User: The target is a putative bacterial PIN-family toxin from a toxin-antitoxin system: MNIVLDTNVFISAVLWTGLPHEALKLIFASFQLVQSPETLVELENVLKRKKFQEILLKRNLDVGTIMKSLLMQCEVYTVSANTKRKMNTISIDDTDDLIFIGLALEAHAKYIVSGDEHLLKLKRTFDIDILTVQQFLGKSKS

The starting nanobody is: QVQLVESGGGLVQPGRSLRLSCAASGYDLSIANTAWYRQAPGKQRELVASIPVLLRPEYADSVKGRFTISRDNGKNTVYLQMNSLKPEDTAVYYCNVGKNEYWGQGTQVTVSS

Modelled complex:
């Protein structure tokens, strides 16, 4: 079962303890994390921001190590032209969030796990549920 | 081929410390999930500590606060610092990489008066 994490949920899961960390543990144990070239580029760019560099050094991590380890544990999907056409029917305030929907459509993901209010207010699109971390952990117990 | 060599075991008195090392060749531990397991005589092998790349270290309840797992990427080595050792910590300790894919031969730890 394929799961999409938004970039900030993934970064929170790697850098800090808490619910995002527990969600990533469960995904690696029981699900399949998926990525696209677009989501990988966004993740790499966000991790390079100054606010993350100090905590990465403190954790003895760097961007390259995170990206390599992620690629060993995820499946990568290229978003097709057909999927991009489906995405044009979606009304969303922040078009940067479309990359996660495109990935979820292409990979037939069951859930998108996000803290982004623009994604969350969609609740569901094309049979993909968009959940908070807490909602995902609650549903996965069943 | 991948090889894992554990070292640092021995005989120590209760309350003392040991540091175990797992040195790897043919595999890059900086991007790999690594764990320490132990097996006491007559018991099943049990997880002691793990150090994933993307997640925080995890510890068995029986060793929390006493044992610390760490890595030195420059030496391609993972360590287990074992403090306040107890007789029940007596076991062969094994290094594991890659979801049980690779195992070392083990190093004996004996805690006895």
């Amino acid at each position: 079962m394929n799961i999409v994490l938004d970039t900030n949920v993934f970064i929170s899961a790697v850098l800090w303890t808490g619910l995002p960390h527990e969600a990533l543990k469960l995904i690696f144990a029981s699900f399949q994390l998926v990525q696209s070239p677009e989501t990988l580029v966004e993740l790499e760019n966000v991790l390079k921001r100054k606010k993350f560099q100090e905590i990465l050094l403190k954790r003895n991590l760097d961007v390259g190590t995170i990206m390599k380890s992620l690629l060993m544990q995820c499946e990568v999907y290229t978003v097709s032209a057909n999927t991009k056409r489906k995405m044009n029917t979606i009304s969303i305030d922040d078009t940067d969030d479309l990359i996660f929907i495109g990935l979820a459509l292409e990979a037939h993901a069951k859930y998108i796990v996000s803290g982004d209010e623009h994604l969350l207010k969609l609740k569901r699109t094309f049979d993909i549920d968009i959940l908070t971390v807490q909602q995902f952990l609650g549903k996965s117990k069943s | 081929q991948v090889q894992l060599v554990e070292s640092g075991g021995g005989l120590v008195q209760p309350g003392r410390s040991l540091r175990l090392s797992c040195a790897a060749s043919g595999y890059d531990l900086s991007i790999a999930n690594t764990a320490w397991y132990r097996q006491a005589p007559g018991k099943q092998r049990e997880l002691v500590a793990s150090i994933p790349v993307l997640l925080r270290p995890e510890y068995a309840d029986s060793v929390k606060g006493r044992f610390t797992i760490s890595r030195d990427n420059g030496k391609n080595t993972v360590y287990l610092q074992m403090n306040s050792l107890k007789p029940e910590d007596t076991a062969v300790y094994y290094c594991n990489v890659g979801k049980n894919e690779y195992w070392g031969q083990g190093t004996q730890v004996t805690v006895s008066s």

How does it sit on the target?

Reply: All the structures and binding outcomes here are predicted, not measured. The binder's CDR2 loop lies against a mostly helical surface. Its Leu54 nestles among target Phe10, Val14, Phe28, Ile66, Ser69 and Leu70, flanked by binder Val53 and Leu55. Binder Arg56 hydrogen-bonds to the backbone of target Leu15, and binder Glu58 forms a salt bridge with target Lys25. From CDR1, Ile31 rests on target Thr65, Lys68 and Met72. Numbering runs sequentially along each chain, not by an antibody scheme.

User: Does Y27R reduce binding to the target?

Reply: No, it increases predicted binding, and this design becomes the incumbent, the one the next round builds on. Both tyrosine and arginine at this CDR1 position only graze target Met72, so the contacts don't explain the gain.

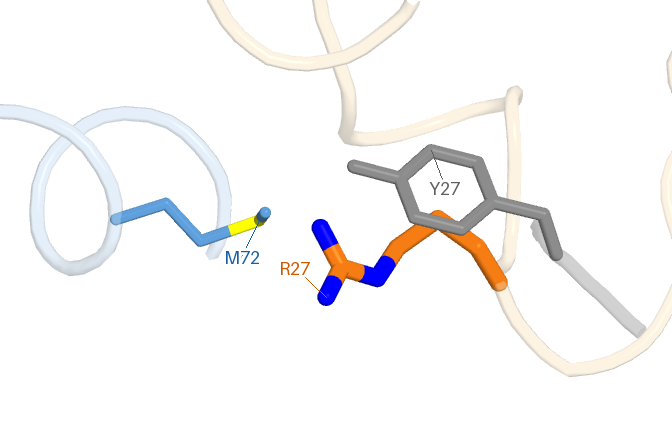
Y27R beside target Met72, with the old side chain gray, the new one orange and target residues blue. The close-ups each come from a single predicted structure, whose polar contacts are dashed; the text follows the consensus of the predictions, so the two can differ.

User: Does I31P weaken or strengthen binding?

Reply: It strengthens predicted binding and joins Y27R in the incumbent. Proline gives up isoleucine's contact with target Thr65, keeps Lys68 and Met72, and adds both packing and a backbone hydrogen bond with Ser69. Its ring restricts the backbone, which may hold CDR1 in a shape that suits this helix.

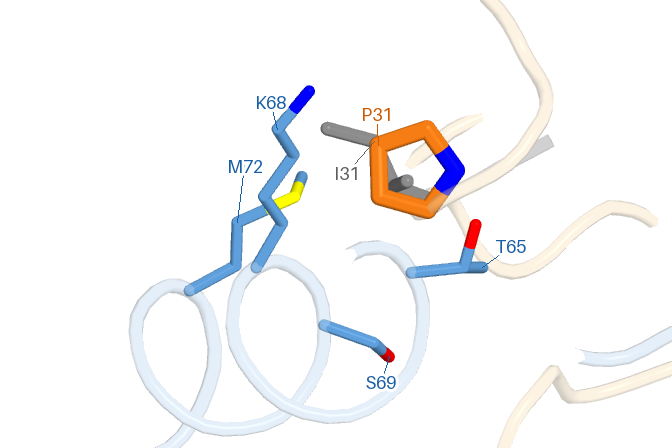
I31P with target Thr65, Lys68, Ser69 and Met72.

User: Would you expect L54A to loosen this binder's hold?

Reply: Yes, the modelled hold loosens greatly, so the incumbent stays. Leucine fills a largely hydrophobic pocket on the target, whereas the alanine variant cannot be placed reliably. A lone methyl group probably leaves too much of that pocket empty.

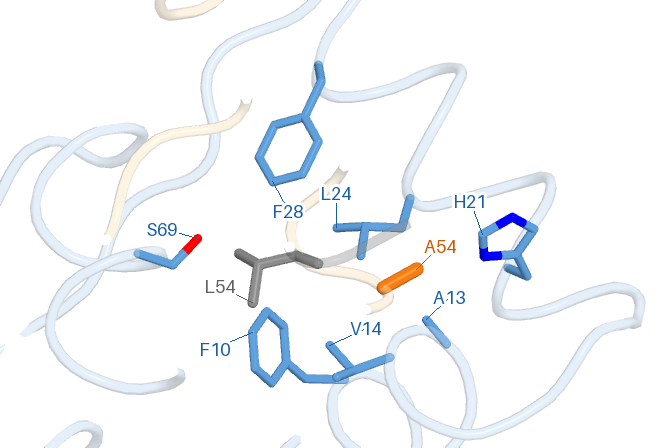
L54A with target Phe10, Val14, Phe28 and Ser69.

User: Could L54I weaken the interaction?

Reply: Yes, it is predicted to weaken it sharply, and leucine is retained. Isoleucine still meets target Phe10, Phe28, Ser69 and Leu70, but loses Val14 and Ile66. The two side chains are the same size, so the likely problem is shape: isoleucine branches closer to the backbone.

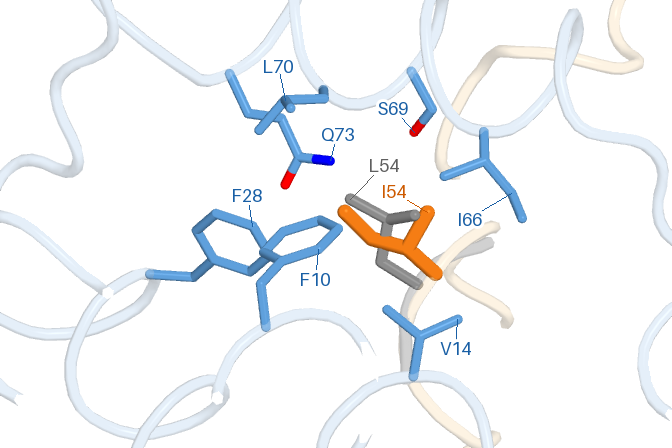
L54I amid target Phe10, Val14, Phe28, Ile66 and Leu70.

User: Does P31Y reduce binding?

Reply: Yes, computed binding falls, and the replacement is dropped. Tyrosine preserves proline's contacts with target Lys68 and Met72, but neither the packing nor the hydrogen bond with Ser69. A larger, aromatic surface apparently does not make up for proline's close fit.

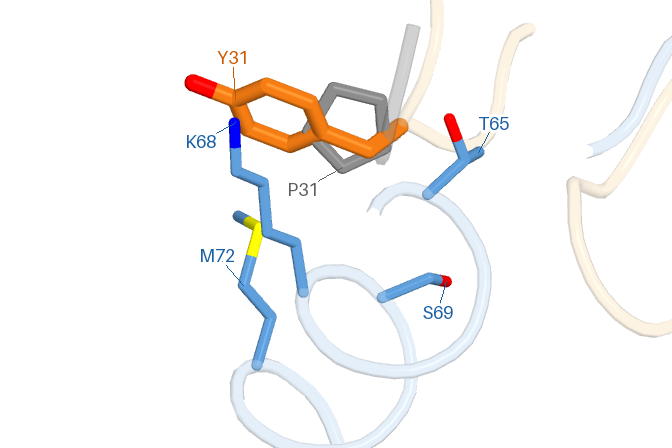
P31Y alongside target Lys68, Ser69 and Met72.

User: Does R56H weaken or strengthen binding to the target?

Reply: It weakens predicted binding, so arginine stays. In the incumbent, Arg56 lies against target Thr17 and His21 and hydrogen-bonds to the Leu15 backbone. Histidine keeps Thr17 and His21, adds Trp16 and avoids the like-charge approach to target Arg59, but loses the hydrogen bond. That suggests arginine's long reach to the backbone is worth more than the repulsion costs.

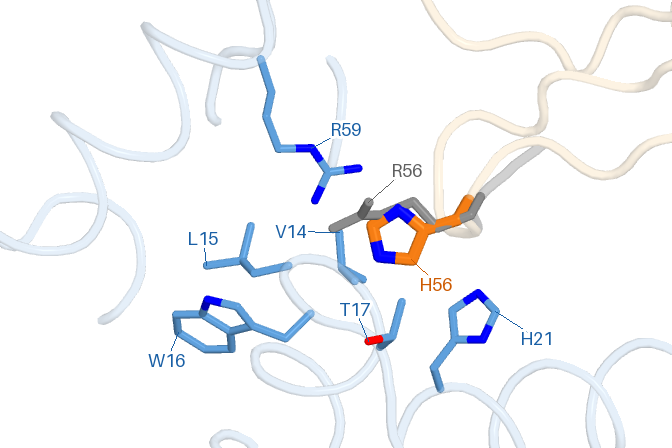
R56H with target Leu15, Trp16, Thr17, His21 and Arg59.

User: Would you expect L54M to loosen the hold on the target?

Reply: Yes, the predicted hold loosens, though less than with alanine or isoleucine, and the incumbent stands. Methionine retains leucine's contacts except for target Ile66. Its flexible chain may adapt to the pocket without filling it as well as leucine's forked tip.

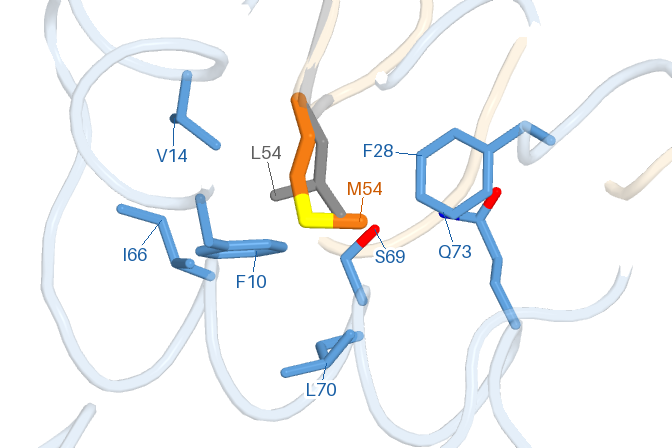
L54M among target Phe10, Val14, Phe28, Ile66 and Leu70.

User: Could L55W weaken the interaction with the target?

Reply: Yes, it is expected to weaken it severely and is not kept. Binder Leu55 sits against target His21, Leu24, Lys25 and Phe28, while the tryptophan variant has no dependable bound arrangement. The bulky double ring may be too large for that space.

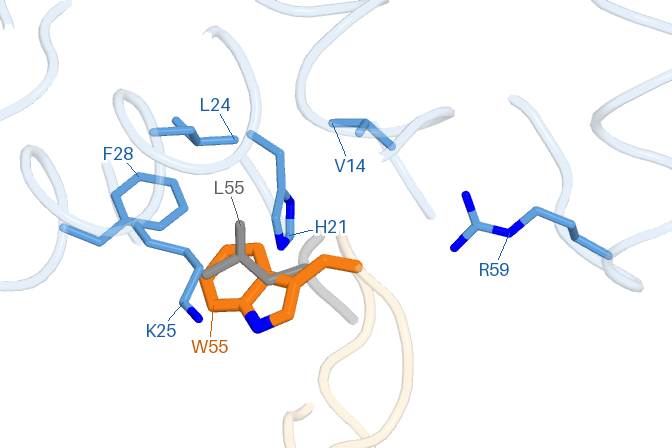
L55W beside target His21, Leu24, Lys25 and Phe28.

User: Does P31N reduce binding to the target?

Reply: Yes, predicted binding drops steeply, so proline remains. Asparagine touches only target Lys68, giving up Met72 and Ser69 along with the backbone hydrogen bond. A polar amide seems a poor substitute for a nonpolar ring beside methionine.

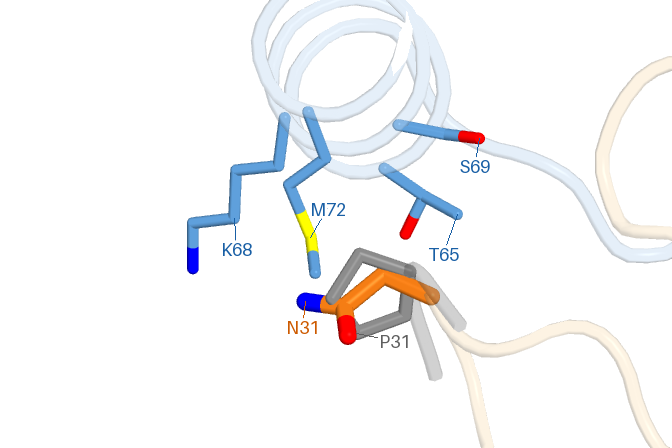
P31N near target Lys68, Ser69 and Met72.

User: Does R56P weaken or strengthen binding?

Reply: It greatly weakens modelled binding, leaving the incumbent in place. Arginine reaches target Leu15, Thr17 and His21, but with proline no trustworthy complex emerges. Proline cannot donate a hydrogen bond, and its backbone restriction may also distort CDR2.

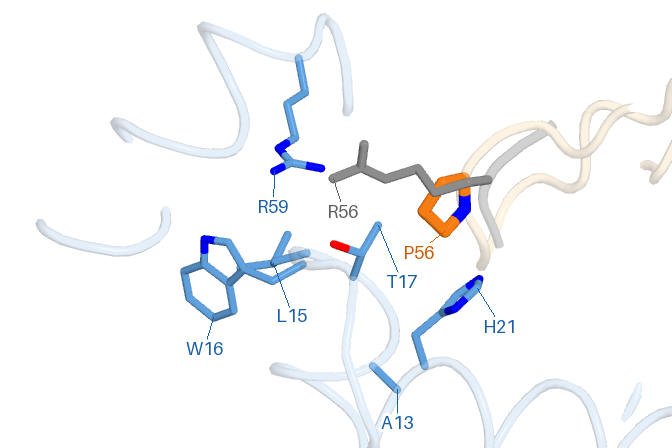
R56P near target Leu15, Thr17, His21 and Arg59.

User: Would you expect L54Q to loosen the binder's hold?

Reply: Yes, the computed hold is far looser, and leucine stays. The prediction does not settle on a position for this variant. Glutamine would put a polar amide where leucine meets target Phe10, Val14 and Phe28, and burying it there is probably costly.

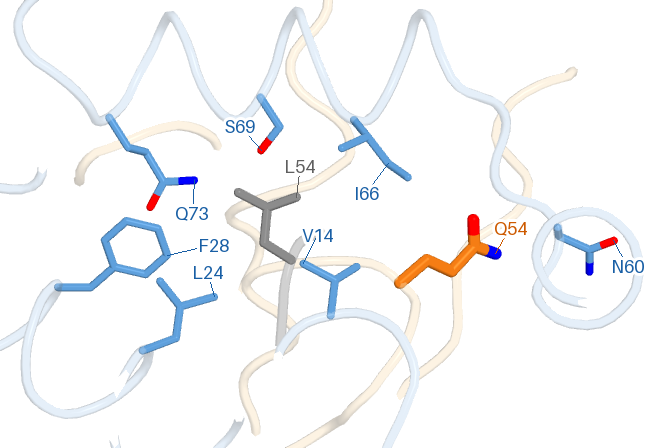
L54Q laid onto the earlier design's pose, with target Val14, Phe28, Ile66 and Ser69.

User: Could P31L weaken the interaction?

Reply: Yes, the predicted interaction is much weaker, so the replacement is discarded. Proline fits against target Lys68, Ser69 and Met72, whereas the leucine variant's placement is too uncertain to read contacts from. Hydrophobicity alone appears insufficient here.

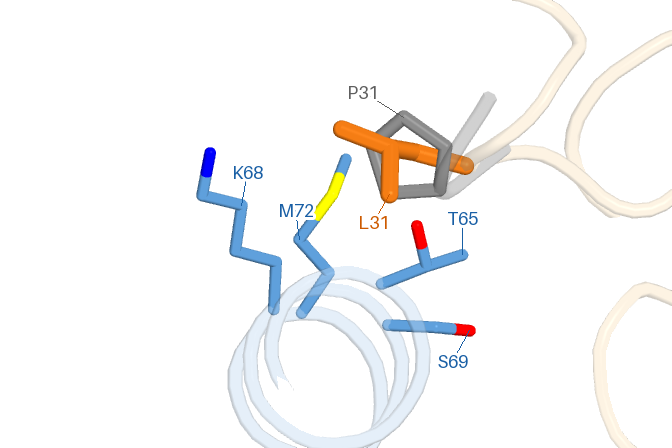
P31L with target Thr65, Lys68, Ser69 and Met72.

User: Does P31G reduce binding?

Reply: Yes, it reduces predicted binding, and the incumbent is unchanged. Glycine keeps the backbone hydrogen bond to target Ser69 but loses proline's packing. Elsewhere, binder Asp28 gains a salt bridge and binder Ser30 a hydrogen bond, both with target Lys68, while binder Val53 picks up target Thr65. These additions may only partly compensate for the missing ring.

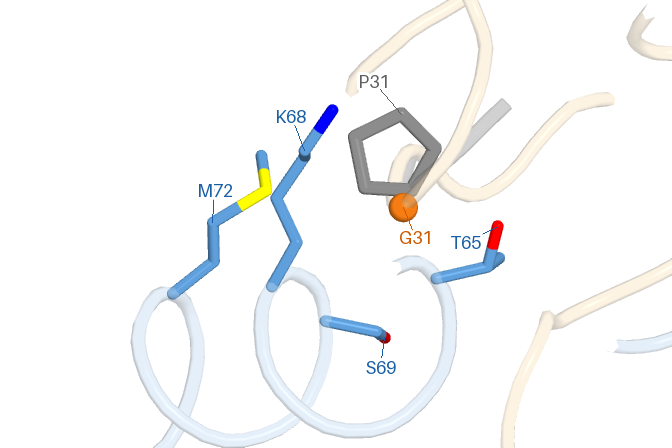
P31G beside target Thr65, Lys68, Ser69 and Met72.

User: Does V53Q weaken or strengthen binding to the target?

Reply: It weakens computed binding by a wide margin, so valine is retained. Binder Val53 leans on target Ser69, right beside the pocket, and the glutamine variant finds no convincing fit. A longer, polar side chain may keep CDR2 from seating closely.

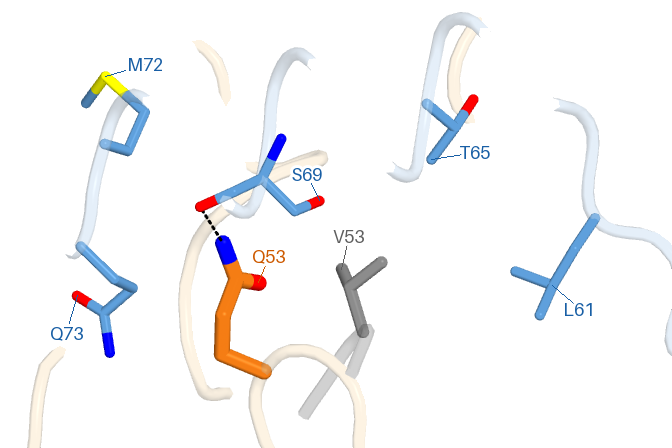
V53Q with target Thr65, Ser69, Met72 and Gln73.

User: Would you expect V53D to loosen the hold?

Reply: Yes, it should loosen drastically by the predictions, and it is not carried forward. With no reliable complex, the fate of valine's contact with target Ser69 is unclear. Aspartate is near valine in size, so this round and the previous one suggest that polarity is unwelcome here.

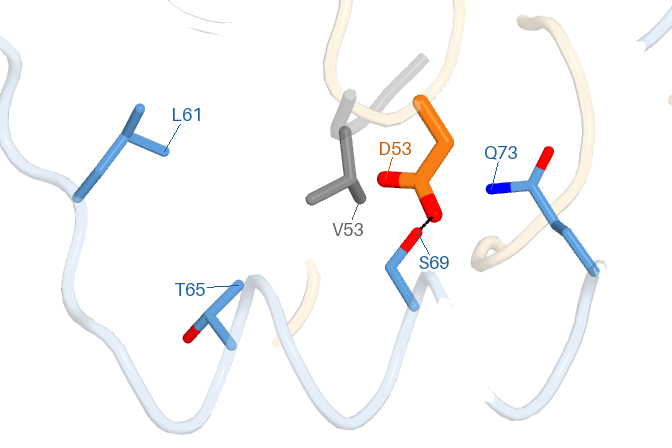
V53D with target Leu61, Thr65, Ser69 and Gln73.

User: Could A32V weaken the interaction with the target?

Reply: Unlikely; it is predicted to strengthen it, and the replacement enters the incumbent. Ala32 in CDR1 only brushes target Met72, whereas valine packs against it. The added methyl groups plausibly close a gap beside that nonpolar side chain.

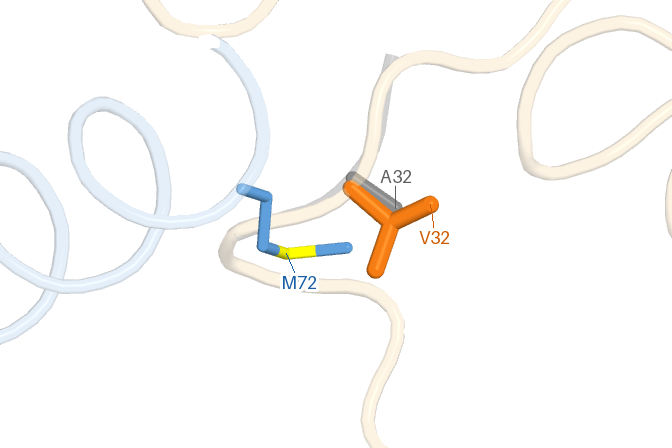
A32V beside target Met72.

User: Which design comes out best overall?

Reply: The one carrying Y27R+I31P+A32V: QVQLVESGGGLVQPGRSLRLSCAASGRDLSPVNTAWYRQAPGKQRELVASIPVLLRPEYADSVKGRFTISRDNGKNTVYLQMNSLKPEDTAVYYCNVGKNEYWGQGTQVTVSS

Its predicted binding is far better than the starting design's, with moderate confidence in the modelled interface.

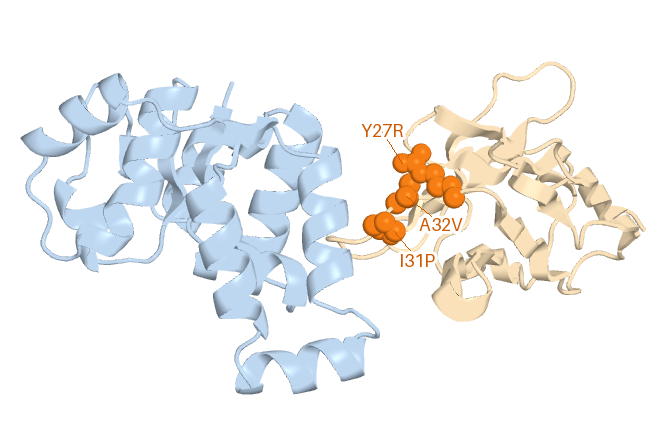
The whole final complex, with the target pale blue, the binder pale orange and the Y27R+I31P+A32V side chains as orange spheres.

User: What does this target want from a binder?

Reply: The predictions favor a closely fitted hydrophobic core in CDR2: Leu54 in the pocket lined by target Phe10, Val14, Phe28, Ile66 and Leu70, with small, nonpolar Val53 and medium-sized Leu55 on either side. Around it, they favor a long hydrogen-bond donor, binder Arg56, reaching the target Leu15 backbone. The final model also pairs binder Glu58 with target Lys25 and binder Asn33 with target Gln73, though no round tests those positions.

In CDR1, they favor compact, nonpolar Pro31 and Val32 against the target helix bearing Ser69 and Met72. Binder Arg27 is also preferred to tyrosine, for no clear structural reason.

They argue against shrinking or reshaping binder Leu54, polar side chains at 53 or 54, tryptophan's bulk at 55, histidine or proline at 56, and giving up proline at 31. On this surface, shape appears to matter as much as hydrophobicity.